Engineer: The target is an RNA polymerase sigma-70 region 4 domain-containing protein from Paenibacillus: MESLILEITKEDKSAVKRLLSHYPKMMGTIEALRRKENRTKLEEQTLESWGRIVNELDSAMKMIEDEETRRIVEHRYIKAKKYKLTVDLFYSENLSERTIDRRLNAGIESITEALKRSEVI

The starting nanobody, numbered sequentially along its chain, is: QVQLVESGGGLVQAGGSLRLSCAASGSSISINAVGWYRQAPGKQRELVAAIDPLAKTNYADSVKGRFTLSRDNAKNTVYLQMNSLKPEDTAVYYCNVASGREYWGQGTQVTVSS

Modelled complex:
């Protein structure tokens, strides 16, 4: 091999997509747990792990250099819009579906690399 | 709202095995931390196994190597495989999901005879 880069598996990307698709639920749950006076041990573990995951997702999103890629990933995953709605929005901004797909994949890869480096996944 | 149903308990001889199931309905638990607690008579409820959203598991020292927790997201179910059971494992086992509100099942009795 003439170059070595971080190895990202299909399973890694699937895990990231799953985390991103539940971002609003994680935020809502974190807020609810923080308001509780008494938490179970499992709830404490949830607050710690989901808090870390959300922080790392937020950081990974900010590190996406290409603004267009960041906007597409945010619409699709952080705002939790269906794929077709994301395509329709960015189609109206003169992006082809092929370009939108390429940007989504690049964004997912960037986030996956960040989460592997931080050992979230 | 999540509803949890535990099953799979029963009477077993020491050294035997049981598999507990925690089936969830009402909403997905695929990304939730899920735990199994147990409570023996006169004892406090203790966390024996937990699985987090990234499928990382943790276990109480008393059950490490004997209990294995797994998740089947397609069935919205978490399993606790209990091997090499000992009389001190006798307890009511409860499934718990951390989701901002506390959700518990009704429990399933595990009795291990010597």
């Amino acid at each position: 091999m003439e170059s070595l880069i971080l190895e990202i598996t299909k399973e890694d990307k699937s895990a990231v997509k799953r985390l991103l698709s539940h971002y609003p639920k994680m935020m809502g749950t974190i807020e609810a747990l923080r308001r509780k006076e008494n938490r179970t041990k499992l709830e404490e573990q949830t607050l710690e792990s989901w808090g870390r995951i959300v922080n790392e997702l937020d950081s990974a999103m900010k590190m996406i250099e290409d603004e267009e890629t960041r906007r597409i990933v945010e619409h699709r995953y952080i705002k939790a819009k269906k794929y077709k709605l994301t395509v329709d929005l960015f189609y109206s901004e003169n992006l082809s579906e092929r370009t939108i797909d390429r940007r989504l994949n690049a964004g997912i890869e960037s986030i996956t690399e960040a989460l592997k480096r931080s050992e979230v996944i | 709202q999540v509803q949890l149903v535990e099953s799979g308990g029963g009477l077993v001889q020491a050294g035997g095995s049981l598999r507990l199931s925690c089936a969830a309905s009402g909403s997905s638990i695929s990304i939730n931390a899920v735990g199994w607690y147990r409570q023996a008579p006169g004892k406090q409820r203790e966390l024996v196994a937990a699985i987090d959203p990234l499928a990382k598991t943790n276990y109480a020292d008393s059950v490490k190597g004997r209990f294995t927790l797994s998740r089947d997201n397609a069935k919205n179910t978490v399993y606790l495989q209990m091997n090499s059971l000992k009389p001190e494992d006798t307890a009511v086992y409860y499934c718990n999901v951390a989701s901002g509100r506390e959700y518990w099942g009704q429990g399933t009795q595990v009795t291990v005879s010597s």

Analyst: All structures and outcomes here come from a prediction model, and real binding may differ.

Engineer: The first round puts lysine in place of the nanobody's Asn58, in CDR2. What happens?

Analyst: It is expected to hurt. Asn58 only grazes target Gln45, and with lysine the model finds no reliable pose. So light a contact doesn't explain the loss.

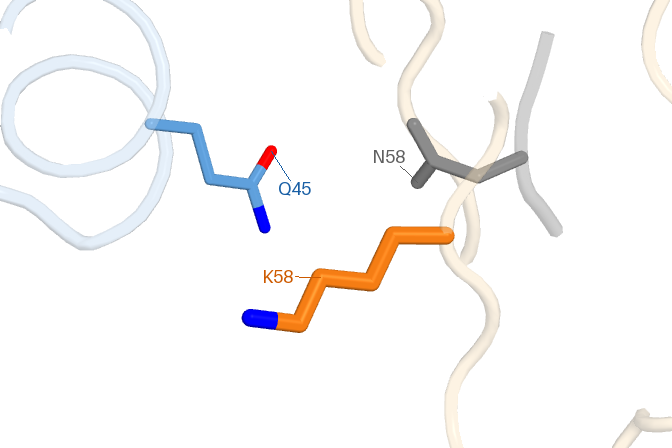
Lysine in place of Asn58 near target Gln45, with the old side chain gray, the new one orange and target residues blue. Each close-up shows one of several predicted models, with close polar atoms joined by dashes; the text goes by what most predictions agree on, which may be fewer bonds.

Engineer: What about tryptophan in place of Gly35, in CDR1?

Analyst: That underperforms in silico. Gly35 lies at the fringe of target Leu42, and the variant has no dependable placement. There may be too little room for a large ring.

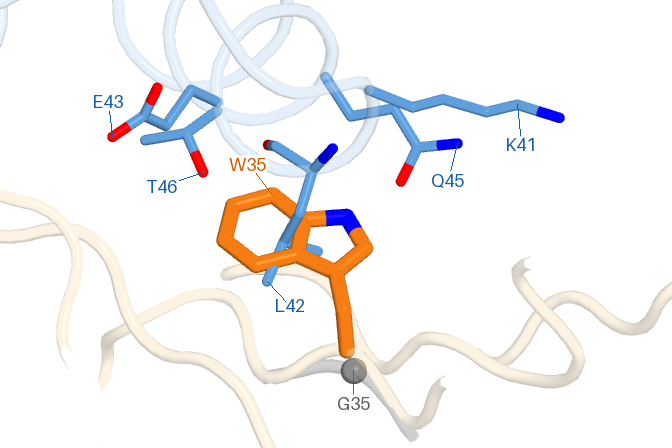
Tryptophan in place of Gly35, overlaid on the earlier pose near target Leu42, Gln45 and Thr46.

Engineer: And aspartate in place of Gly100, in CDR3?

Analyst: It is predicted to be harmless, with no real gain. Glycine brushes target Thr29, Ala32, Leu33 and Lys36; aspartate brushes only Thr29. The binder's Glu102 gains a salt bridge to target Lys36, yet the starting design remains the running best.

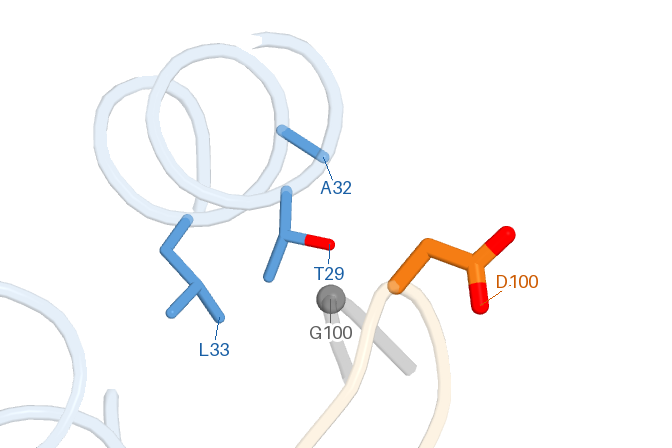
Aspartate in place of Gly100, with target Thr29, Ala32 and Leu33.

Engineer: Next door, how does lysine do in place of Arg101?

Analyst: It comes out level in the prediction and isn't kept. Arginine hardly reaches target Glu43, and lysine makes no consistent contact, so this position seems to contribute little.

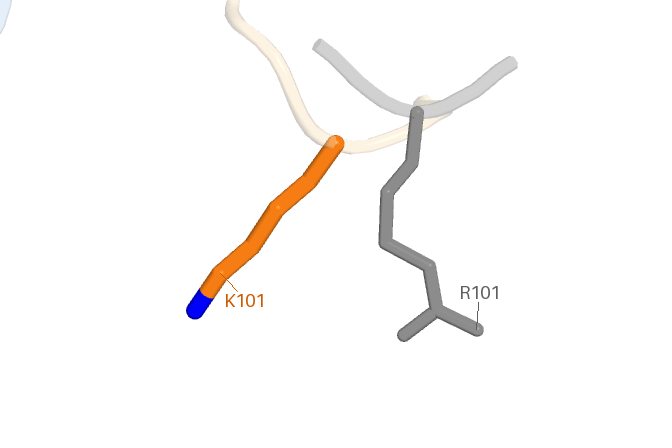
Lysine in place of Arg101, with no target residue near enough to draw.

Engineer: Still in CDR3, what does aspartate do in place of Ser99?

Analyst: It outperforms by a wide margin in silico and becomes the running best. Serine only skims target Thr29. In a shifted pose, aspartate hydrogen-bonds to target His22 and meets Lys25 through a salt bridge, packing and a backbone hydrogen bond. The binder's Ile31 also trades target Lys25 for Leu19. Pairing opposite charges probably drives the gain, and placement matters, since aspartate at 100 brings no benefit.

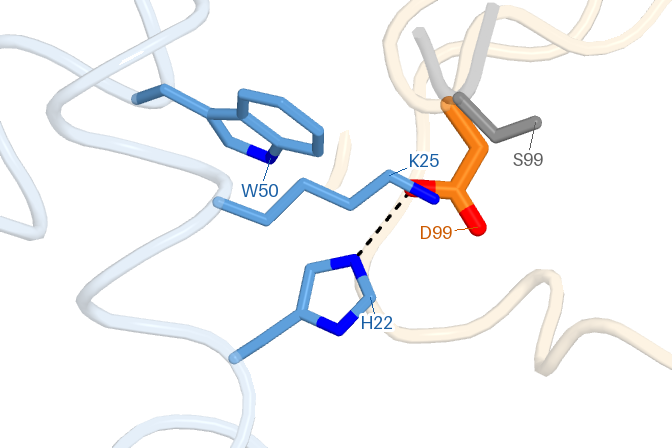
Aspartate in place of Ser99, with the old binder overlaid on the new pose near target His22, Lys25 and Trp50.

Engineer: The next round pairs glycine in place of Ser28 with lysine in place of Ser30, both in CDR1. The result?

Analyst: Together they are expected to hurt badly. Both serines lightly touch target Arg18, and the variant has no credible pose. Lysine might repel that arginine, or glycine might loosen the loop; the two effects can't be separated.

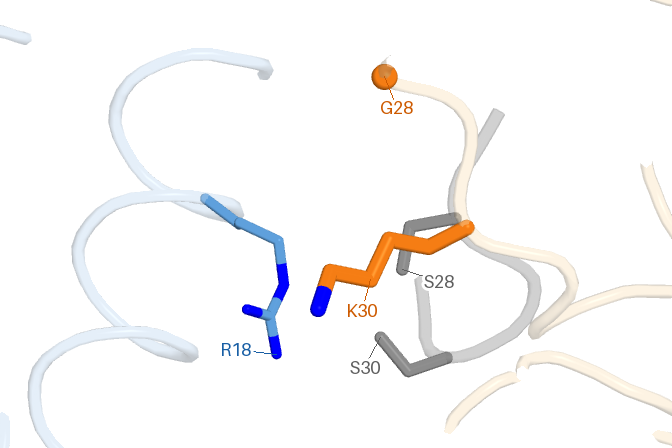
Glycine in place of Ser28 and lysine in place of Ser30, overlaid on the earlier pose near target Arg18.

Engineer: How about threonine in place of Asp52, in CDR2?

Analyst: It comes out behind in the prediction. Aspartate rests against target Ser49, whereas threonine leans on Gln45. The binder also loses Pro53's contact with target Ile53 and Lys56's salt bridge to target Glu48, suggesting that aspartate helps seat the loop.

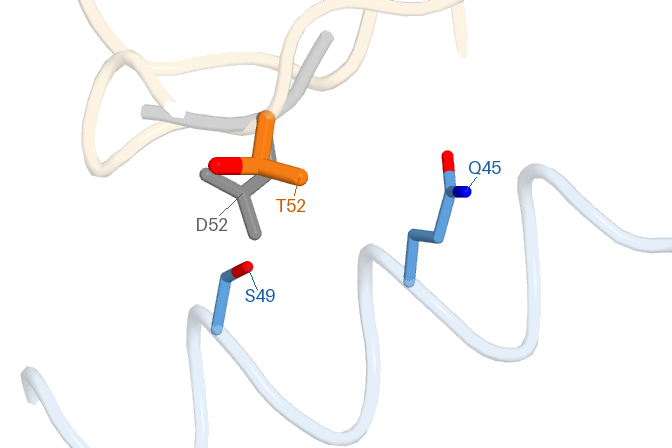
Threonine in place of Asp52, with target Gln45 and Ser49.

Engineer: And methionine in place of Ala50 with threonine in place of Ile51, also in CDR2?

Analyst: The pair is predicted to be very harmful. Ala50 grazes target Leu42 and Gln45, Ile51 grazes Gln45, and the variant can't be placed reliably. Methionine could crowd the interface, or threonine could weaken the nanobody's core.

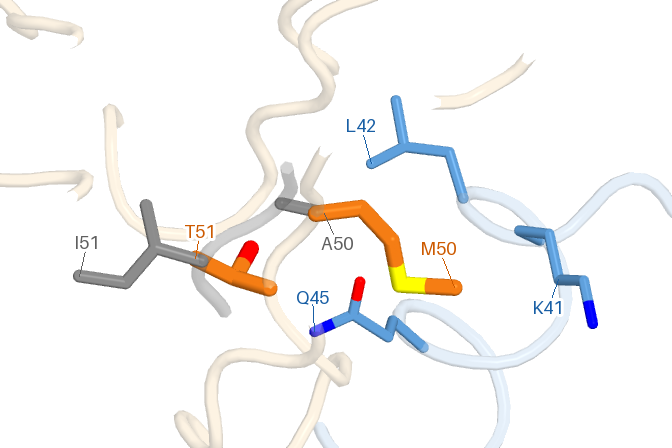
Methionine in place of Ala50 and threonine in place of Ile51, overlaid on the earlier pose near target Lys41, Leu42 and Gln45.

Engineer: What does leucine do in place of Ile31, in CDR1?

Analyst: It is predicted to be harmless but no better, so isoleucine stays. Both hydrophobic side chains lie against target Leu19 and His22, with a backbone hydrogen bond to Trp50. Elsewhere, the binder's Asn96 regains target Leu42 while Asp99 loses its bond to target His22.

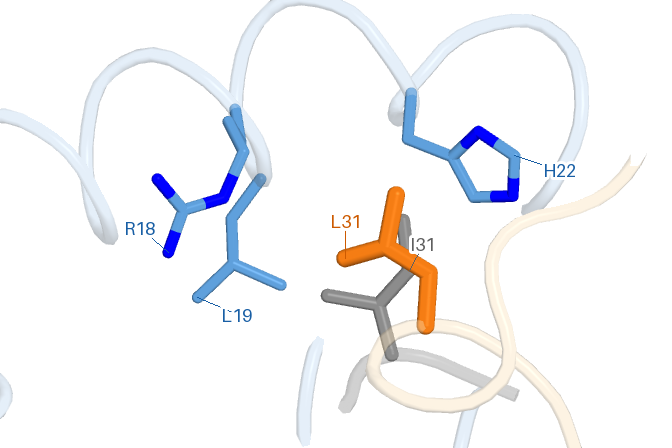
Leucine in place of Ile31, with target Arg18, Leu19 and His22.

Engineer: And threonine in place of Val34, in the same loop?

Analyst: That underperforms severely in silico. Valine has only marginal contact with target Leu42, yet threonine leaves no trustworthy pose. This position usually faces a nanobody's core, where a hydroxyl may disturb the loop's support.

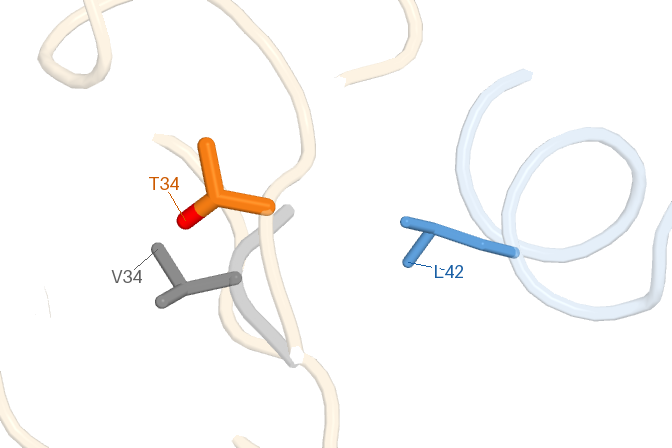
Threonine in place of Val34, with target Leu42.

Engineer: What about tyrosine in place of Asn32 in CDR1, plus alanine in place of Pro53 in CDR2?

Analyst: They are expected to help, and both join the running best. Asparagine only brushes target His22 and Trp50, while tyrosine settles against Trp50, a natural partner for an aromatic ring. Alanine keeps just a light touch where proline presses on target Ser49 and Ile53. The binder's Ser27 also gains a hydrogen bond to target His22. Neither mutation can be credited alone.

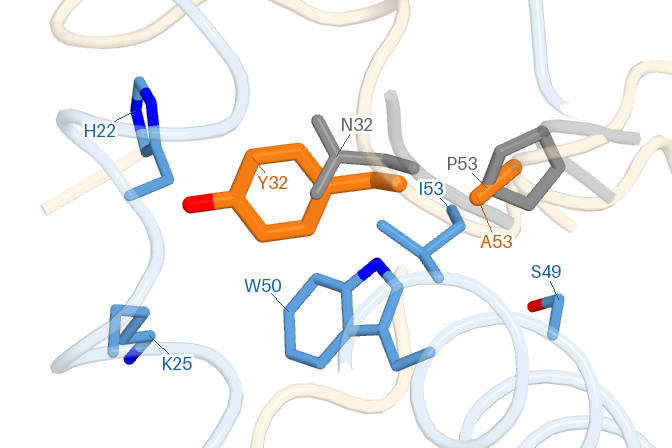
Tyrosine in place of Asn32 and alanine in place of Pro53, with target His22, Lys25, Ser49, Trp50 and Ile53.

Engineer: On this background, how does leucine fare in place of Ile31?

Analyst: It comes out ahead in the prediction and is carried forward. Isoleucine here packs only against target His22; leucine spans Arg18, Leu19 and His22 and preserves the backbone bond to Trp50. The binder's Tyr32 gains target His22 as Ser27 releases it. The same mutation was neutral earlier, so its value apparently depends on the residues around it.

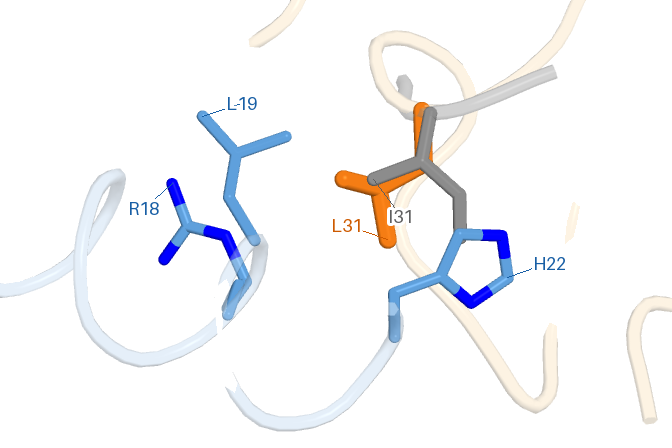
Leucine in place of Ile31 on the updated design, with target Arg18, Leu19 and His22.

Engineer: Next come valine in place of Tyr32 and isoleucine in place of Leu54, in CDR2. What follows?

Analyst: They come out far behind in the prediction. Tyrosine covers target His22 and Trp50, but valine scarcely reaches Lys25 and Trp50. Leucine contacts target Ser49, Arg52, Ile53 and Val120; isoleucine contacts Leu19 and Ile53. The pose moves, and the binder's Leu31 loses its backbone bond. Either branched replacement may fit poorly.

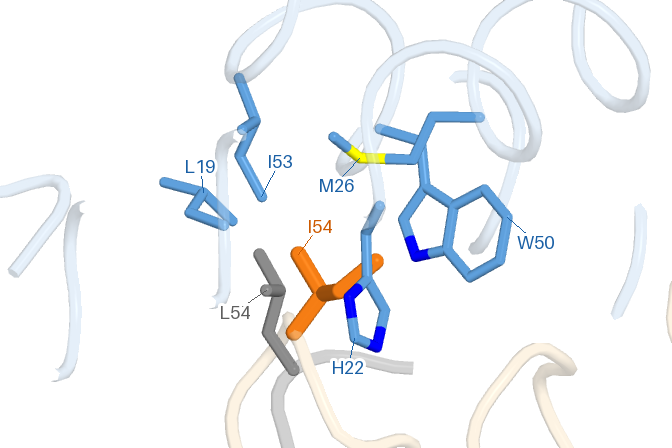
Isoleucine in place of Leu54, with the old binder overlaid on the new pose near target Leu19, Trp50 and Ile53.

Engineer: How does lysine do in place of Ala98, in CDR3?

Analyst: It is predicted to be highly harmful. Alanine sits against target Leu42 and Glu43, and lysine yields no convincing pose. Despite the nearby negative charge, the space probably suits only a small side chain.

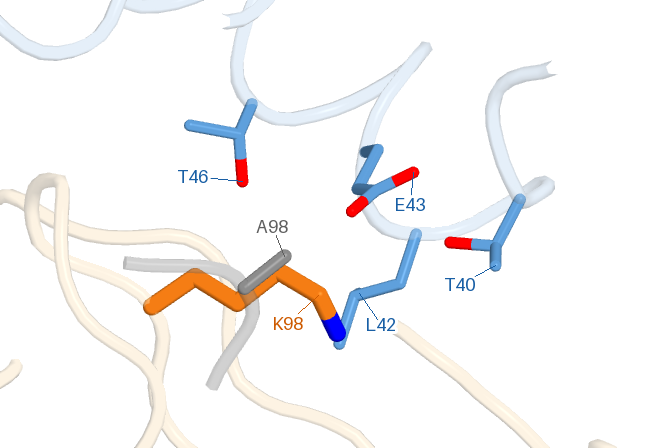
Lysine in place of Ala98, overlaid on the earlier pose near target Leu42, Glu43 and Thr46.

Engineer: And phenylalanine in place of Tyr32?

Analyst: That is expected to hurt a great deal. The ring keeps target Trp50 but exchanges His22 for Lys25, while the binder's Asp99 stops packing against that lysine. The missing hydroxyl may help orient the ring, although no hydrogen bond from it to the target is evident.

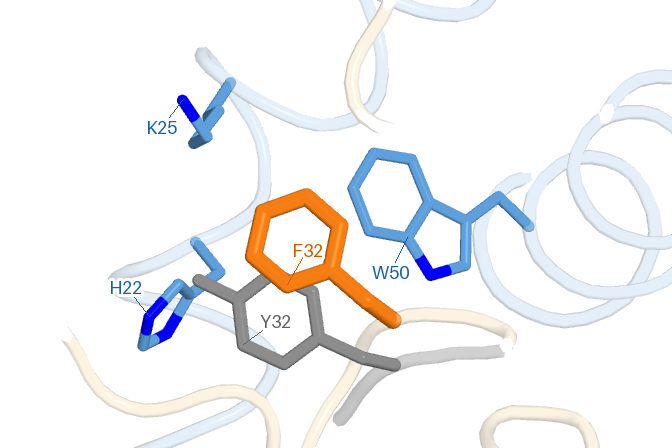
Phenylalanine in place of Tyr32, with target His22, Lys25 and Trp50.

Engineer: What about asparagine in place of Leu31 with tyrosine in place of Asn96, in CDR3?

Analyst: The combination underperforms heavily in silico, with no reliable pose. It removes the leucine covering target Arg18, Leu19 and His22, and adds bulk where Asn96 just reaches target Leu42. Either could contribute.

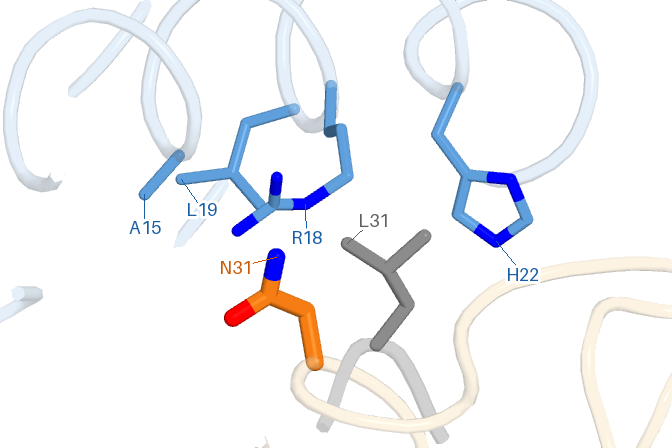
Asparagine in place of Leu31, overlaid on the earlier pose near target Arg18, Leu19 and His22.

Engineer: What happens with tryptophan in place of Leu54?

Analyst: It comes out well behind in the prediction. Tryptophan keeps all of leucine's partners and adds hydrogen bonds to the target backbone at Glu119 and Val120. However, the binder's Tyr32, Asp52 and Asp99 lose their packing on target His22, Ser49 and Lys25, respectively. The larger ring seems to gain locally at the expense of the wider fit.

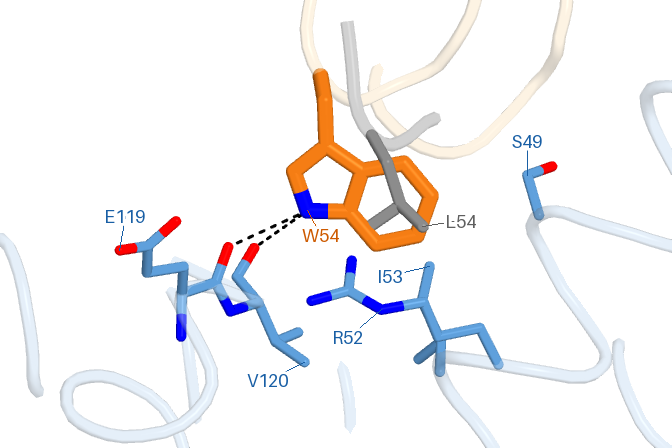
Tryptophan in place of Leu54, with target Ser49, Arg52, Ile53, Glu119 and Val120.

Engineer: And asparagine in place of Leu31 on its own?

Analyst: It is predicted to be harmful. Asparagine trades leucine's contacts for target Lys25, the pose shifts, and the binder's Tyr32 leaves target His22 and Trp50. This patch appears to favor a hydrophobic side chain. The loss is smaller than with tyrosine at 96, so that mutation probably added damage.

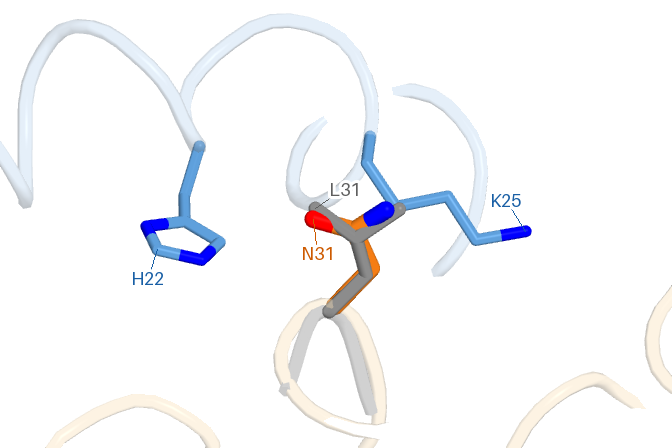
Asparagine in place of Leu31, with the old binder overlaid on the new pose near target His22 and Lys25.

Engineer: How do proline in place of Ser28 and glutamate in place of Asp52 fare?

Analyst: They underperform in silico. Proline loses serine's faint contact with target Arg18, and glutamate hydrogen-bonds to target Ser49 where aspartate packs. The binder shifts, and its Leu31 loses target Leu19 and the bond to Trp50. A stiffer loop or a longer acid could be responsible.

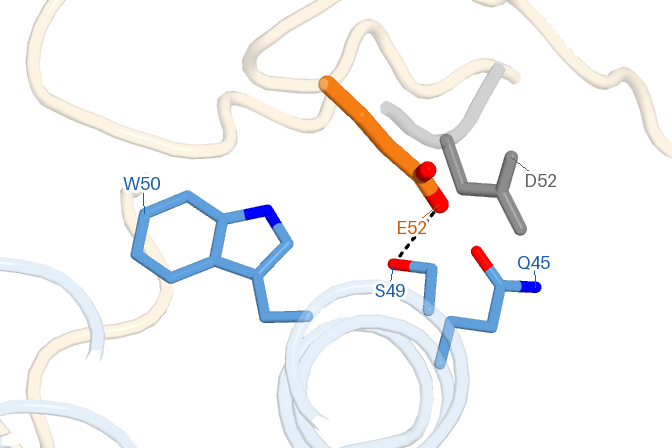
Glutamate in place of Asp52, with target Gln45, Ser49 and Trp50.

Engineer: Which design is best overall?

Analyst: The one with Leu31, Tyr32, Ala53 and Asp99. It comes out far ahead of the start in the prediction, with moderate confidence in its interface. Its sequence is: QVQLVESGGGLVQAGGSLRLSCAASGSSISLYAVGWYRQAPGKQRELVAAIDALAKTNYADSVKGRFTLSRDNAKNTVYLQMNSLKPEDTAVYYCNVADGREYWGQGTQVTVSS

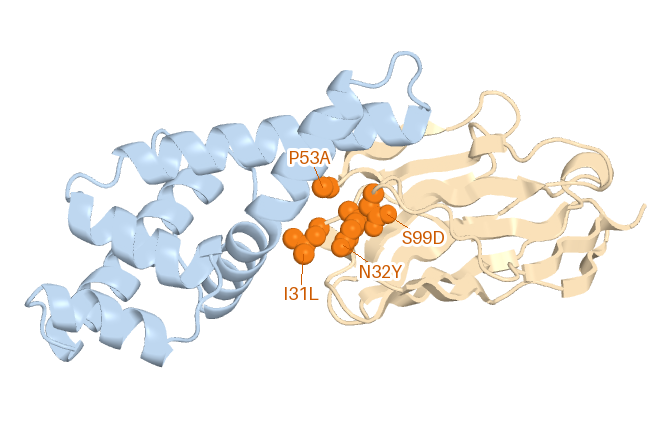
The final complex, with the target pale blue, the binder pale orange and the mutated side chains as orange spheres.

Engineer: So what does this target want from a binder?

Analyst: The predictions favor aspartate at binder position 99 beside target Lys25, leucine at 31 across target Arg18, Leu19 and His22, and tyrosine at 32 against target His22 and Trp50. They favor keeping the binder's Asp52 on target Ser49, its Leu54 by target Arg52, Ile53 and Val120, and its small Ala98 against target Leu42 and Glu43. The binder's Ala33 and framework Tyr37 and Leu47 complete the interface at target Thr46, Leu42 and Lys41.

In the binder, they disfavor bulky replacements at 35, 54 and 98, polar ones at 31 and 34, lysine at 58, threonine at 52 and phenylalanine at 32. Extra hydrogen bonds are not expected to help when they cost packing elsewhere.